The target is a bacterial MoaD/ThiS family protein.

Target sequence: MEARVHVSYLGLVRNVIGCREEELEITSGTTVGELLARLAERHGDPFRSSVFRGVGELRSTALVCVNDCDIAQLEGFETKLGSGEKVSVVVGVYPPEGG

Starting nanobody (VHH) binder: EVQLVESGGGVVQPGGSLRLSCAASGFTISNHNMYWYRQAAGIERELIASILIIGIIKYVDSVKGRFTISRDNSENTMYLQMNSLRAEDTGLYYCAKIDLDDGPITLDPSKNPLVWGQGTLVTVSS

A model of the two together, with the target as the first chain:
């Protein structure tokens, strides 16, 4: 079954990929990790280096939400997506810490 | 000129092992979601393993625990280590990636245009 999700880009990531938002069709049950991997493939190095610190890890300056809820409060990258959901990728929300 | 070249296929006995290679050229393999498919005679190609750009690895149930997908970015090559081979594993094995230039926006690799290699034959026979 096909589902549509809305992806919003906020902060630094919007500027580096030149994209404010987009719609994607997904298969029901697709995970956030799979979505992010496709977005990293689609948008290339600017997206990947802004969002990920390494394999399987978000940068501390990156936040990913589903319907305004941080995926860390959900199932992380294994969070499943359904139709009509909103995914936000936010980069540059970075608390100043020692330094 | 994106190319994928599979190698490492051969004839093995049940319980044996093979390591398949997928050499990529024309693109950097670590920047793409990569897939292994196989095709037995008279059957459509079946997705069996995925290695995604952020490190997520997935297998179909029939190979889980027996096959291991990996890649070596310095060699621009993806691998499929196949252990405990069975007669049902016989077939042509292909590596693939989604063709990103004009492909549809969907996450299912089977619903996108794909770039394929030529395939490498694996025969498991007693």
């Amino acid at each position: 079954m096909e589902a549509r999700v809305h992806v919003s880009y906020l902060g630094l990531v919007r500027n580096v990929i030149g994209c404010r938002e987009e719609e994607l069709e997904i298969t029901s049950g697709t995970t956030v990790g799979e979505l992010l991997a496709r977005l990293a493939e689609r948008h290339g190095d600017p997206f990947r280096s802004s969002v990920f610190r390494g394999v399987g890890e978000l940068r501390s300056t990156a936040l990913v939400c589903v319907n305004d809820c941080d995926i860390a409060q959900l199932e992380g990258f294994e969070t499943k997506l359904g139709s009509g959901e909103k995914v936000s990728v936010v980069v540059g929300v970075y608390p100043p810490e020692g330094g | 000129e994106v190319q994928l070249v599979e190698s490492g296929g051969g004839v093995v006995q049940p319980g044996g092992s093979l390591r398949l290679s997928c050499a990529a050229s024309g693109f950097t393999i670590s920047n793409h979601n990569m897939y292994w498919y196989r095709q037995a005679a008279g059957i459509e190609r079946e997705l069996i393993a995925s290695i995604l750009i952020i490190g997520i690895i997935k297998y179909v149930d029939s190979v889980k625990g027996r096959f291991t997908i990996s890649r070596d970015n310095s060699e621009n090559t993806m691998y499929l280590q196949m252990n405990s081979l069975r007669a049902e594993d016989t077939g042509l094995y292909y590596c693939a990636k989604i063709d990103l230039d004009d492909g549809p926006i969907t996450l299912d690799p089977s619903k996108n245009p794909l770039v394929w290699g030529q395939g490498t034959l694996v025969t498991v026979s007693s």

All structures here are computed, so read every effect on binding as a prediction rather than a measurement.

What does I56T/K111S do to the starting design, the parent for this trial? The binder's I56, in CDR2, rests against target G33, while K111, in CDR3, forms a salt bridge with target E2. The pair is predicted to impair binding severely, so the parent stays. The variant cannot be placed reliably on the target, but threonine offers less nonpolar surface and serine has no charge to pair with E2, so either replacement may contribute.

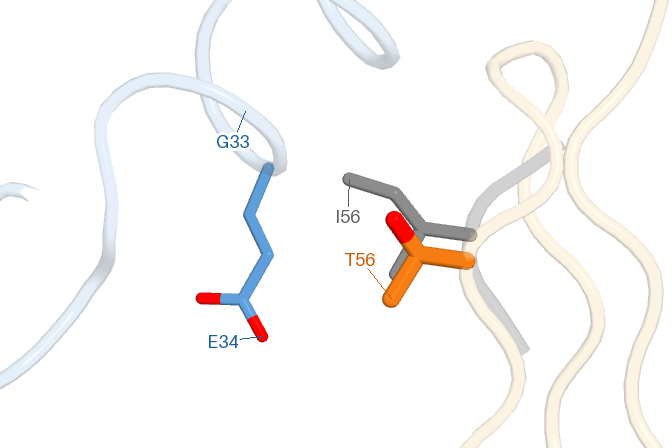
I56T is shown near target G33 and E34, with the old side chain gray, the new one orange and target residues blue. In every panel, a dashed line is a polar contact in that particular model; the text counts only contacts that most of the models share.

How does I54Q/I105M fare? In CDR2, I54 nestles among target G33, A37, F52 and F77 and shares a backbone hydrogen bond with G56. In CDR3, I105 contacts target L24 and R42 and pairs its backbone with that of E25. Computed binding goes down sharply, and neither replacement is kept. The new contacts are uncertain, though a polar glutamine probably suits the hydrophobic patch around position 54 poorly.

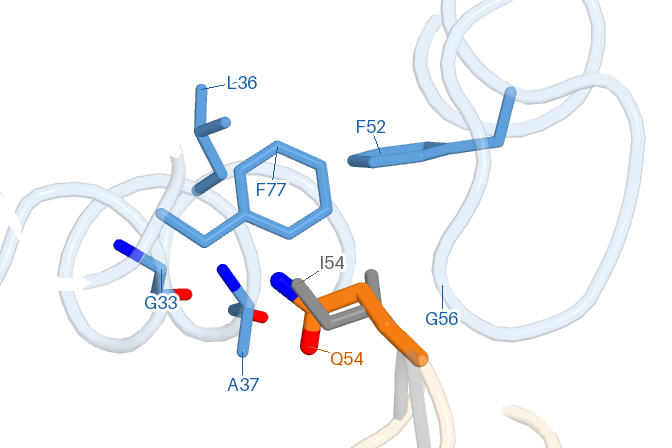
I54Q is overlaid on the parent's pose among target G33, A37, F52 and F77.

What happens with I98P/T106S? Both CDR3 residues make only glancing contact, I98 with target R38 and T106 with target E25 and R38. The result is a large predicted loss, and the parent stands. No dependable complex emerges, and such light contacts explain little. Proline may distort the base of CDR3, since it restricts the backbone and lacks an amide hydrogen.

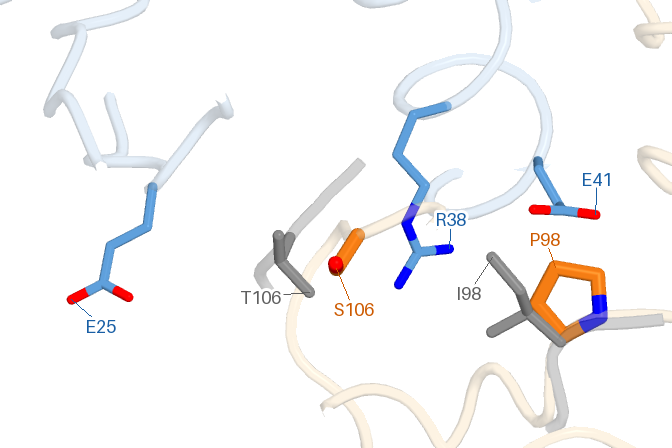
T106S and I98P are laid onto the parent's pose beside target E25, R38 and E41.

Does I98D/I105L change the picture? The binder's I98 brushes target R38, and I105 lies against target L24 and R42 while bonding to the E25 backbone. By the model, this variant is far less likely to bind and is dropped. Its placement is unresolved. Aspartate may be costly to bury even near an arginine, and leucine lacks the beta branching that favors an extended backbone.

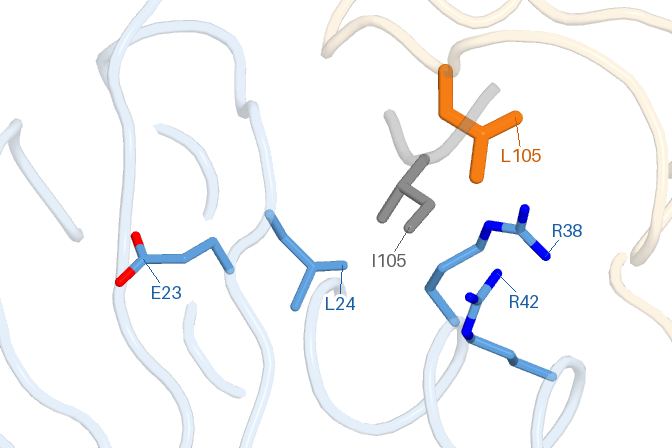
I105L is superimposed on the parent's pose near target E23, L24, R38 and R42.

What follows from L52Y/I54S in CDR2? L52 leans on E34 and A37 of a target helix, while I54 touches target G33, A37, F52 and F77 and bonds to the G56 backbone. Together the replacements are predicted to diminish binding greatly, and both are discarded. Without a trustworthy structure, one can only infer that tyrosine crowds the helix or that serine leaves the hydrophobic patch uncovered.

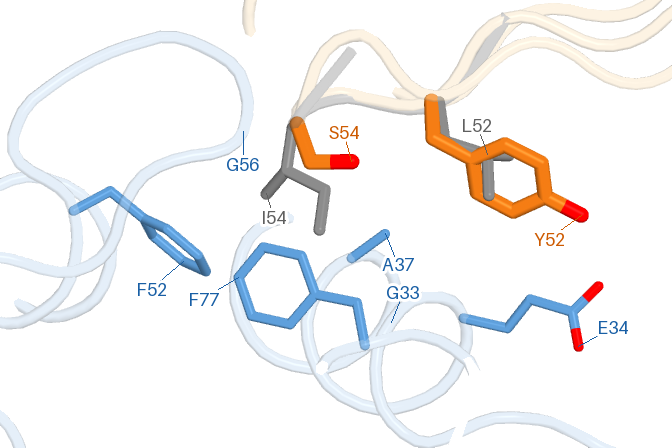
I54S and L52Y are overlaid on the parent's pose by target E34, A37, F52 and F77.

How does N31D/I98P compare with the parent? N31, in CDR1, hydrogen bonds to target R48, and I98 grazes target R38. Computed binding goes down steeply, so the parent remains. Aspartate could in principle pair with R48, but there is no reliable pose to show this. Proline may again disturb CDR3, although the trial cannot separate the two effects.

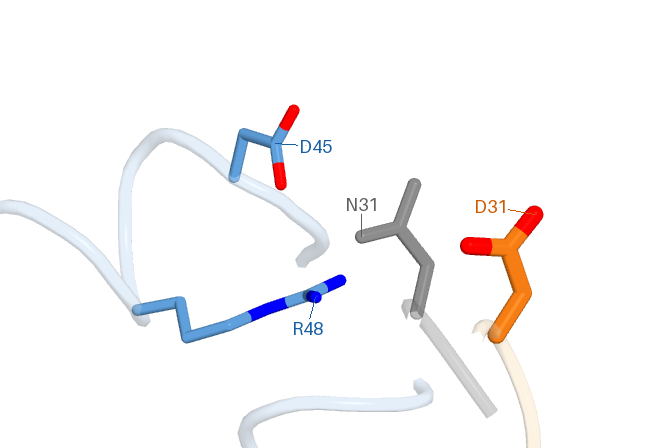
N31D appears beside target D45 and R48.

What is the effect of I53R/D108Y? I53, in CDR2, sits against target A40, E41 and R48, while D108, in CDR3, just reaches target T27. A large predicted loss rules the pair out. The binding geometry is unclear. Arginine might be drawn to E41, but it also brings a long, positive side chain close to R48, where compact nonpolar contact may serve better.

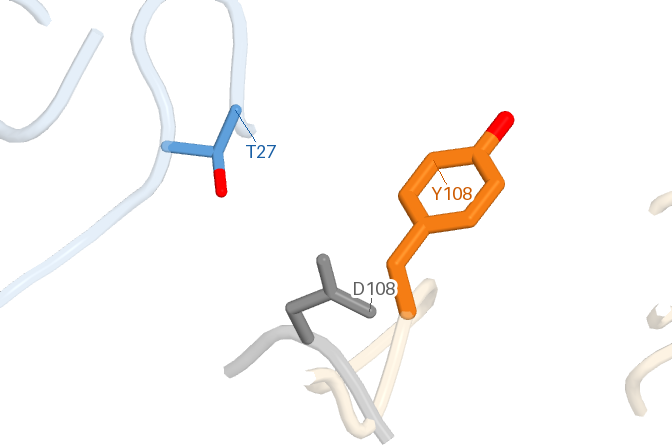
D108Y is laid onto the parent's pose next to target T27.

And what of I53M/I105A? The binder's I53 covers target A40, E41 and R48, and I105 meets target L24, R42 and the backbone of E25. The variant is less likely to bind, by the model, and is set aside. It has no well-defined pose. Both replacements stay nonpolar, which suggests that shape matters too: methionine is more flexible than isoleucine, and alanine fills much less space.

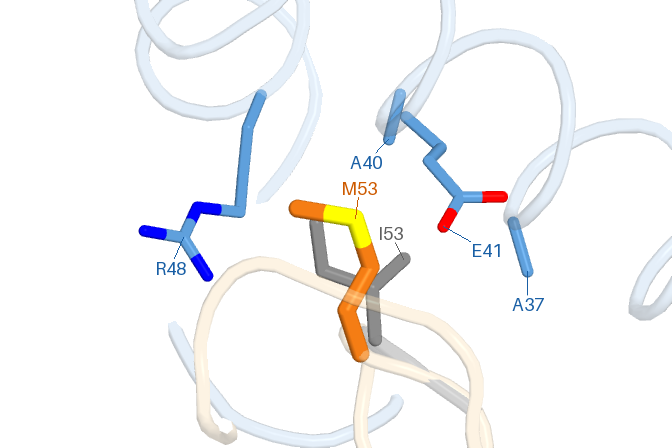
I53M is shown with target A37, A40, E41 and R48.

Where does N33H/I54L lead? N33, in CDR1, fits against target A37 and E41, hydrogen bonding to the A37 backbone and, through both side chain and backbone, to E41. The binder's I54 occupies the patch at target F52 and F77. The pair is predicted to impair binding heavily and is not kept. New contacts cannot be assigned, but histidine may miss asparagine's bonding geometry, and leucine's different branching may fit the patch less well.

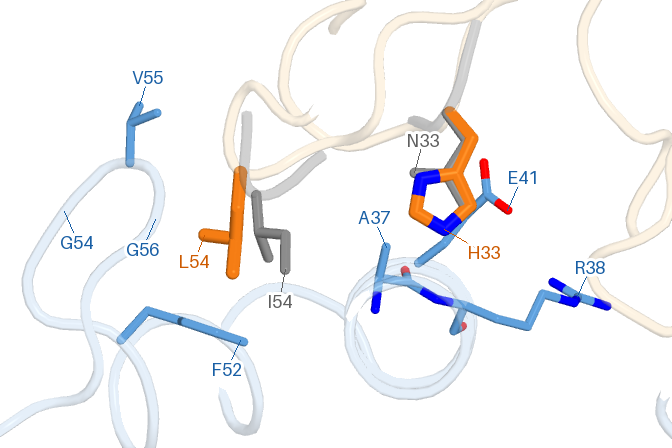
I54L and N33H are superimposed on the parent's pose near target A37, E41, F52 and G56.

What comes of N33M/I56N? The binder's N33 hydrogen bonds with target A37 and E41, and I56 lies over target G33. Computed binding goes down by a wide margin, leaving the parent in place. The model settles on no convincing arrangement. Methionine cannot reproduce asparagine's side-chain hydrogen bonds, and asparagine at 56 makes a nonpolar contact polar, so both are plausible causes.

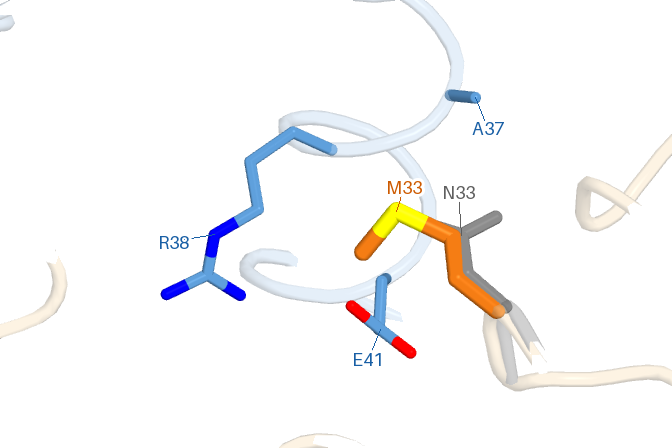
N33M is overlaid on the parent's pose beside target A37, R38 and E41.

How does the binder respond to S30I/G55L? S30, in CDR1, lightly touches target R48, and G55, in CDR2, skims target V55. The replacements are predicted to diminish binding, and the parent is retained. The variant's position is uncertain, and the old contacts offer little explanation. Added bulk may be awkward here, or the CDR2 turn may need glycine's backbone freedom.

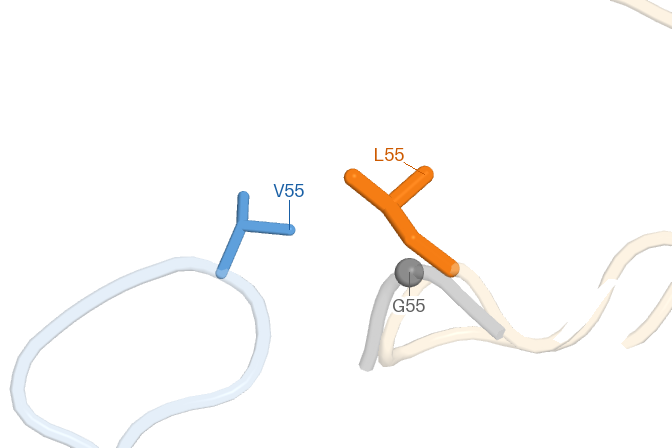
G55L is drawn next to target V55.

What does N31D/H32S do in CDR1? N31 forms a hydrogen bond with target R48, and its neighbor H32 has marginal contact with target E41. This trial gives a predicted loss, so neither replacement carries forward. No firm pose is available, but a new negative charge may be unwelcome near target E41 and D45, despite the presence of R48.

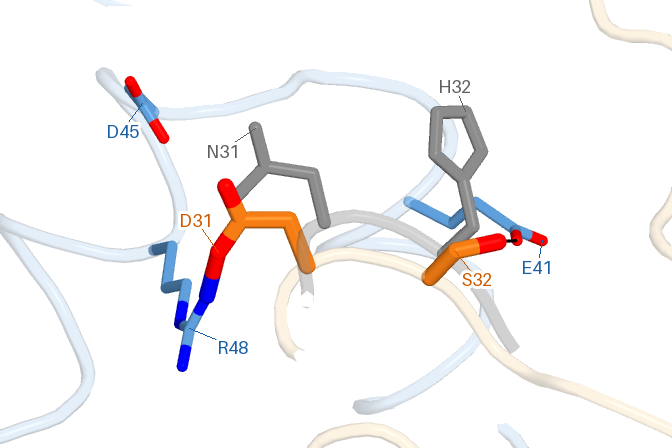
N31D and H32S are shown with target E41, D45 and R48.

How does I56G/K58R play out in CDR2? I56 contacts target G33, while K58 lies along target E34 and forms a salt bridge with it. Computed binding goes down, and the parent holds. Arginine preserves the charge, though the structure is too uncertain to say whether the bridge survives. Glycine removes a side chain and may loosen the loop.

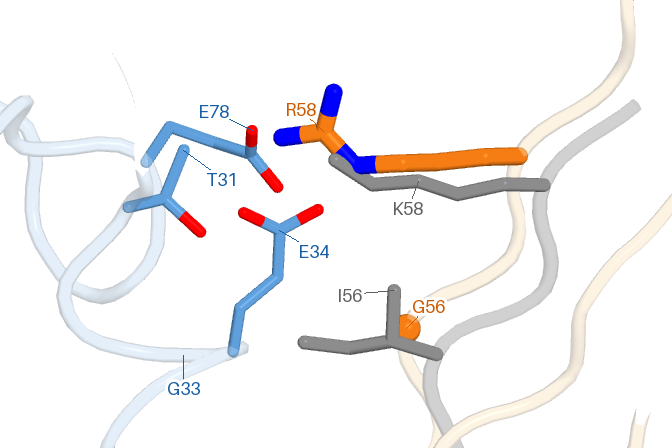
K58R and I56G appear near target T31, G33, E34 and E78.

What happens when CDR3 takes on I105W/L107Y? I105 touches target L24 and R42 and bonds to the E25 backbone, while L107 tucks among target T30, E34, L35 and R38. The model finds this variant much less likely to bind, and it is rejected. Its contacts cannot be read with confidence. The aromatic rings may be too large for the space between the target's strand and helix.

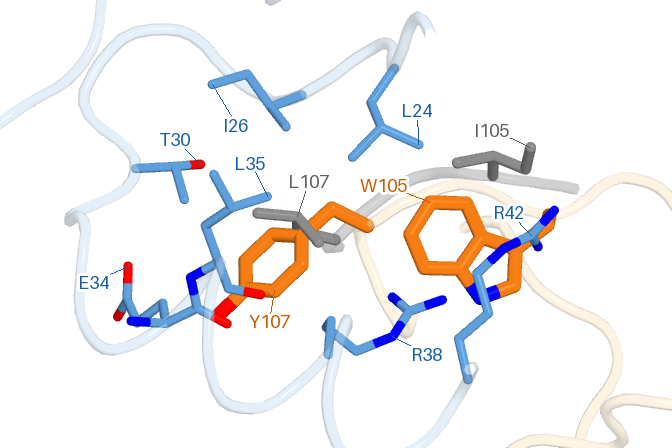
L107Y and I105W are shown among target L24, I26, T30, E34, L35, R38 and R42.

What difference does S30K/H32D make? These CDR1 residues sit at the edge of contact, S30 by target R48 and H32 by target E41. The predicted loss is large, and the parent is unchanged. Although no reliable complex confirms it, repulsion is a reasonable guess, since lysine would sit near an arginine and aspartate near a glutamate.

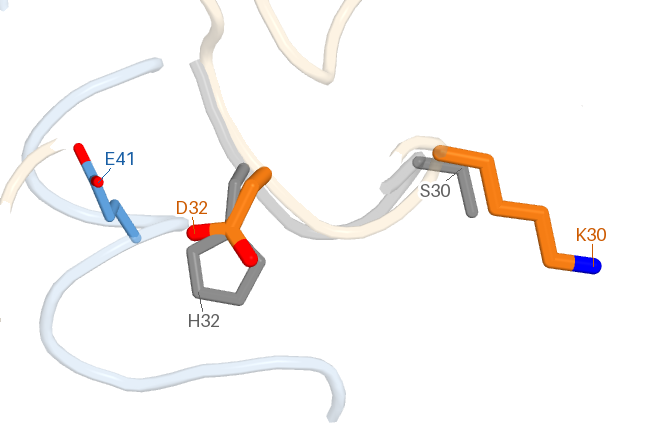
H32D and S30K are drawn with target E41.

How does L107Q/P113H fare in CDR3? L107 sits among target T30, E34, L35 and R38, whereas P113 has no lasting contact with the target. The pair is predicted to improve binding, and this variant becomes the parent.

Q107 lies against target E34 and hydrogen bonds to it, while H113 makes no consistent contact. Elsewhere, the binder's K58 gains a salt bridge with target E78. The binder's I105 leaves target R42, and its backbone gains hydrogen bonds to target T30 and the T27 backbone. These shifts suggest that CDR3 settles differently, which either replacement could cause.

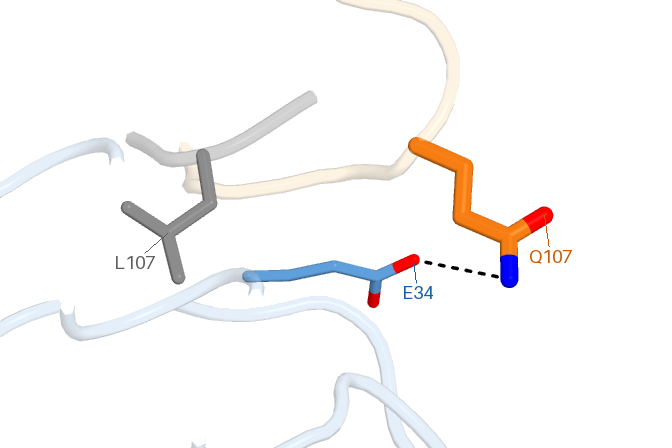
L107Q is shown beside target E34, with the old binder laid onto the new pose.

What does N31D/P109L do to this parent? The binder's N31 hydrogen bonds to target R48, and P109, in CDR3, has no persistent target contact. Computed binding goes down markedly, so the L107Q/P113H parent stays. The variant cannot be positioned with any certainty. N31D has now accompanied predicted losses with three different partners, which casts suspicion on the aspartate, although it is never tested alone.

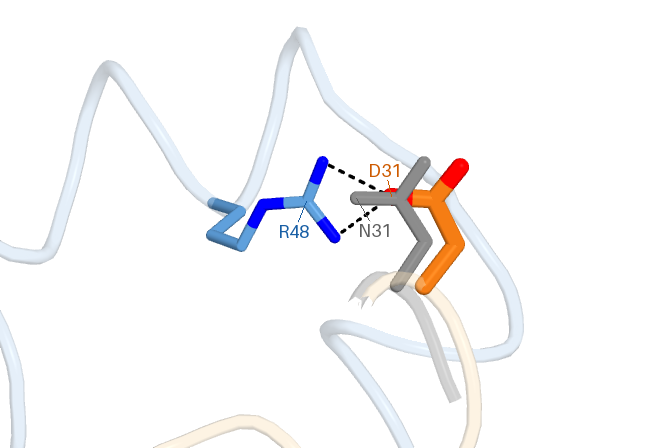
N31D is drawn next to target R48.

What results from Q107L/P109L? The binder's Q107 touches and hydrogen bonds to target E34, while P109 has no regular partner on the target. These replacements are predicted to boost binding strongly, and both are carried forward.

The restored L107 contacts target I26, E34, L35 and R38 and pairs its backbone with that of E25. L109 makes no stable target contact. The binder's D101 now rests against target R42 and hydrogen bonds to it through its backbone, though it also approaches the like-charged E41. In exchange, binder H32 loses a hydrogen bond to target E41, binder P104 leaves target E25, and binder I105 gives up its backbone bond to target T27. Removing the proline may let CDR3 seat leucine more snugly between strand and helix.

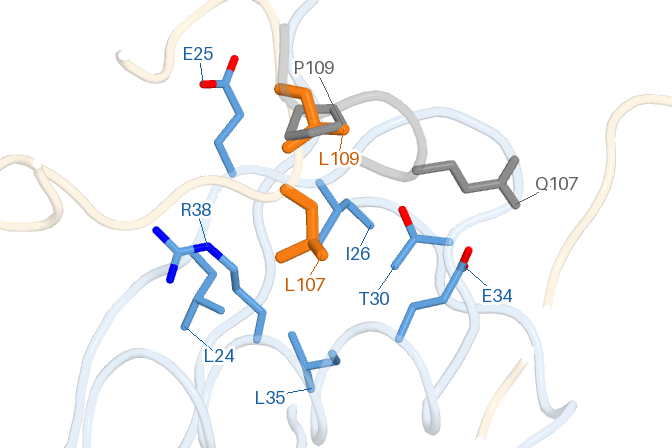
Q107L and P109L are shown near target E25, I26, E34, L35 and R38, with the old binder laid onto the new pose.

This variant is the best design overall: EVQLVESGGGVVQPGGSLRLSCAASGFTISNHNMYWYRQAAGIERELIASILIIGIIKYVDSVKGRFTISRDNSENTMYLQMNSLRAEDTGLYYCAKIDLDDGPITLDLSKNHLVWGQGTLVTVSS

It differs from the start only by P109L/P113H, has a confidently modeled interface and is far more likely to bind, by the model. Since position 107 is leucine again, the net predicted gain belongs to the two proline replacements together, with their separate shares unknown. Neither new residue holds a steady contact with the target, so they probably act through the shape of CDR3.

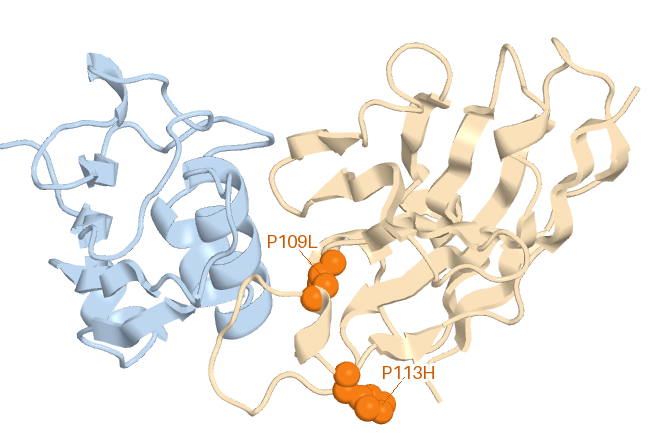
The whole final complex shows the target in pale blue and the binder in pale orange, with the P109L and P113H side chains as orange spheres.

Against this target, the predictions favor a binder that covers the helix from G33 to R42 and pairs with the neighboring strand at E25. In CDR2, that means aliphatic side chains at L52, I53, I54 and I56, with I54 reaching target F52 and F77. In CDR1, they favor neutral amides, N31 for target R48 and N33 for target A37 and E41. In CDR3, I105 and L107 supply medium-sized hydrophobic side chains and backbone hydrogen bonds to target E25. Around them, binder D101 forms salt bridges with target R38 and R42, and binder K111 with target E2 and E25.

Because replacements come in pairs, the warnings for single positions are tentative. The predictions disfavor making the CDR2 isoleucines polar or reshaping them, adding charges at binder positions 30 to 32, replacing N33 or I98, and putting aromatic rings at 105 and 107 together. They favor keeping the contact side chains intact while exchanging the CDR3 prolines at 109 and 113 for leucine and histidine.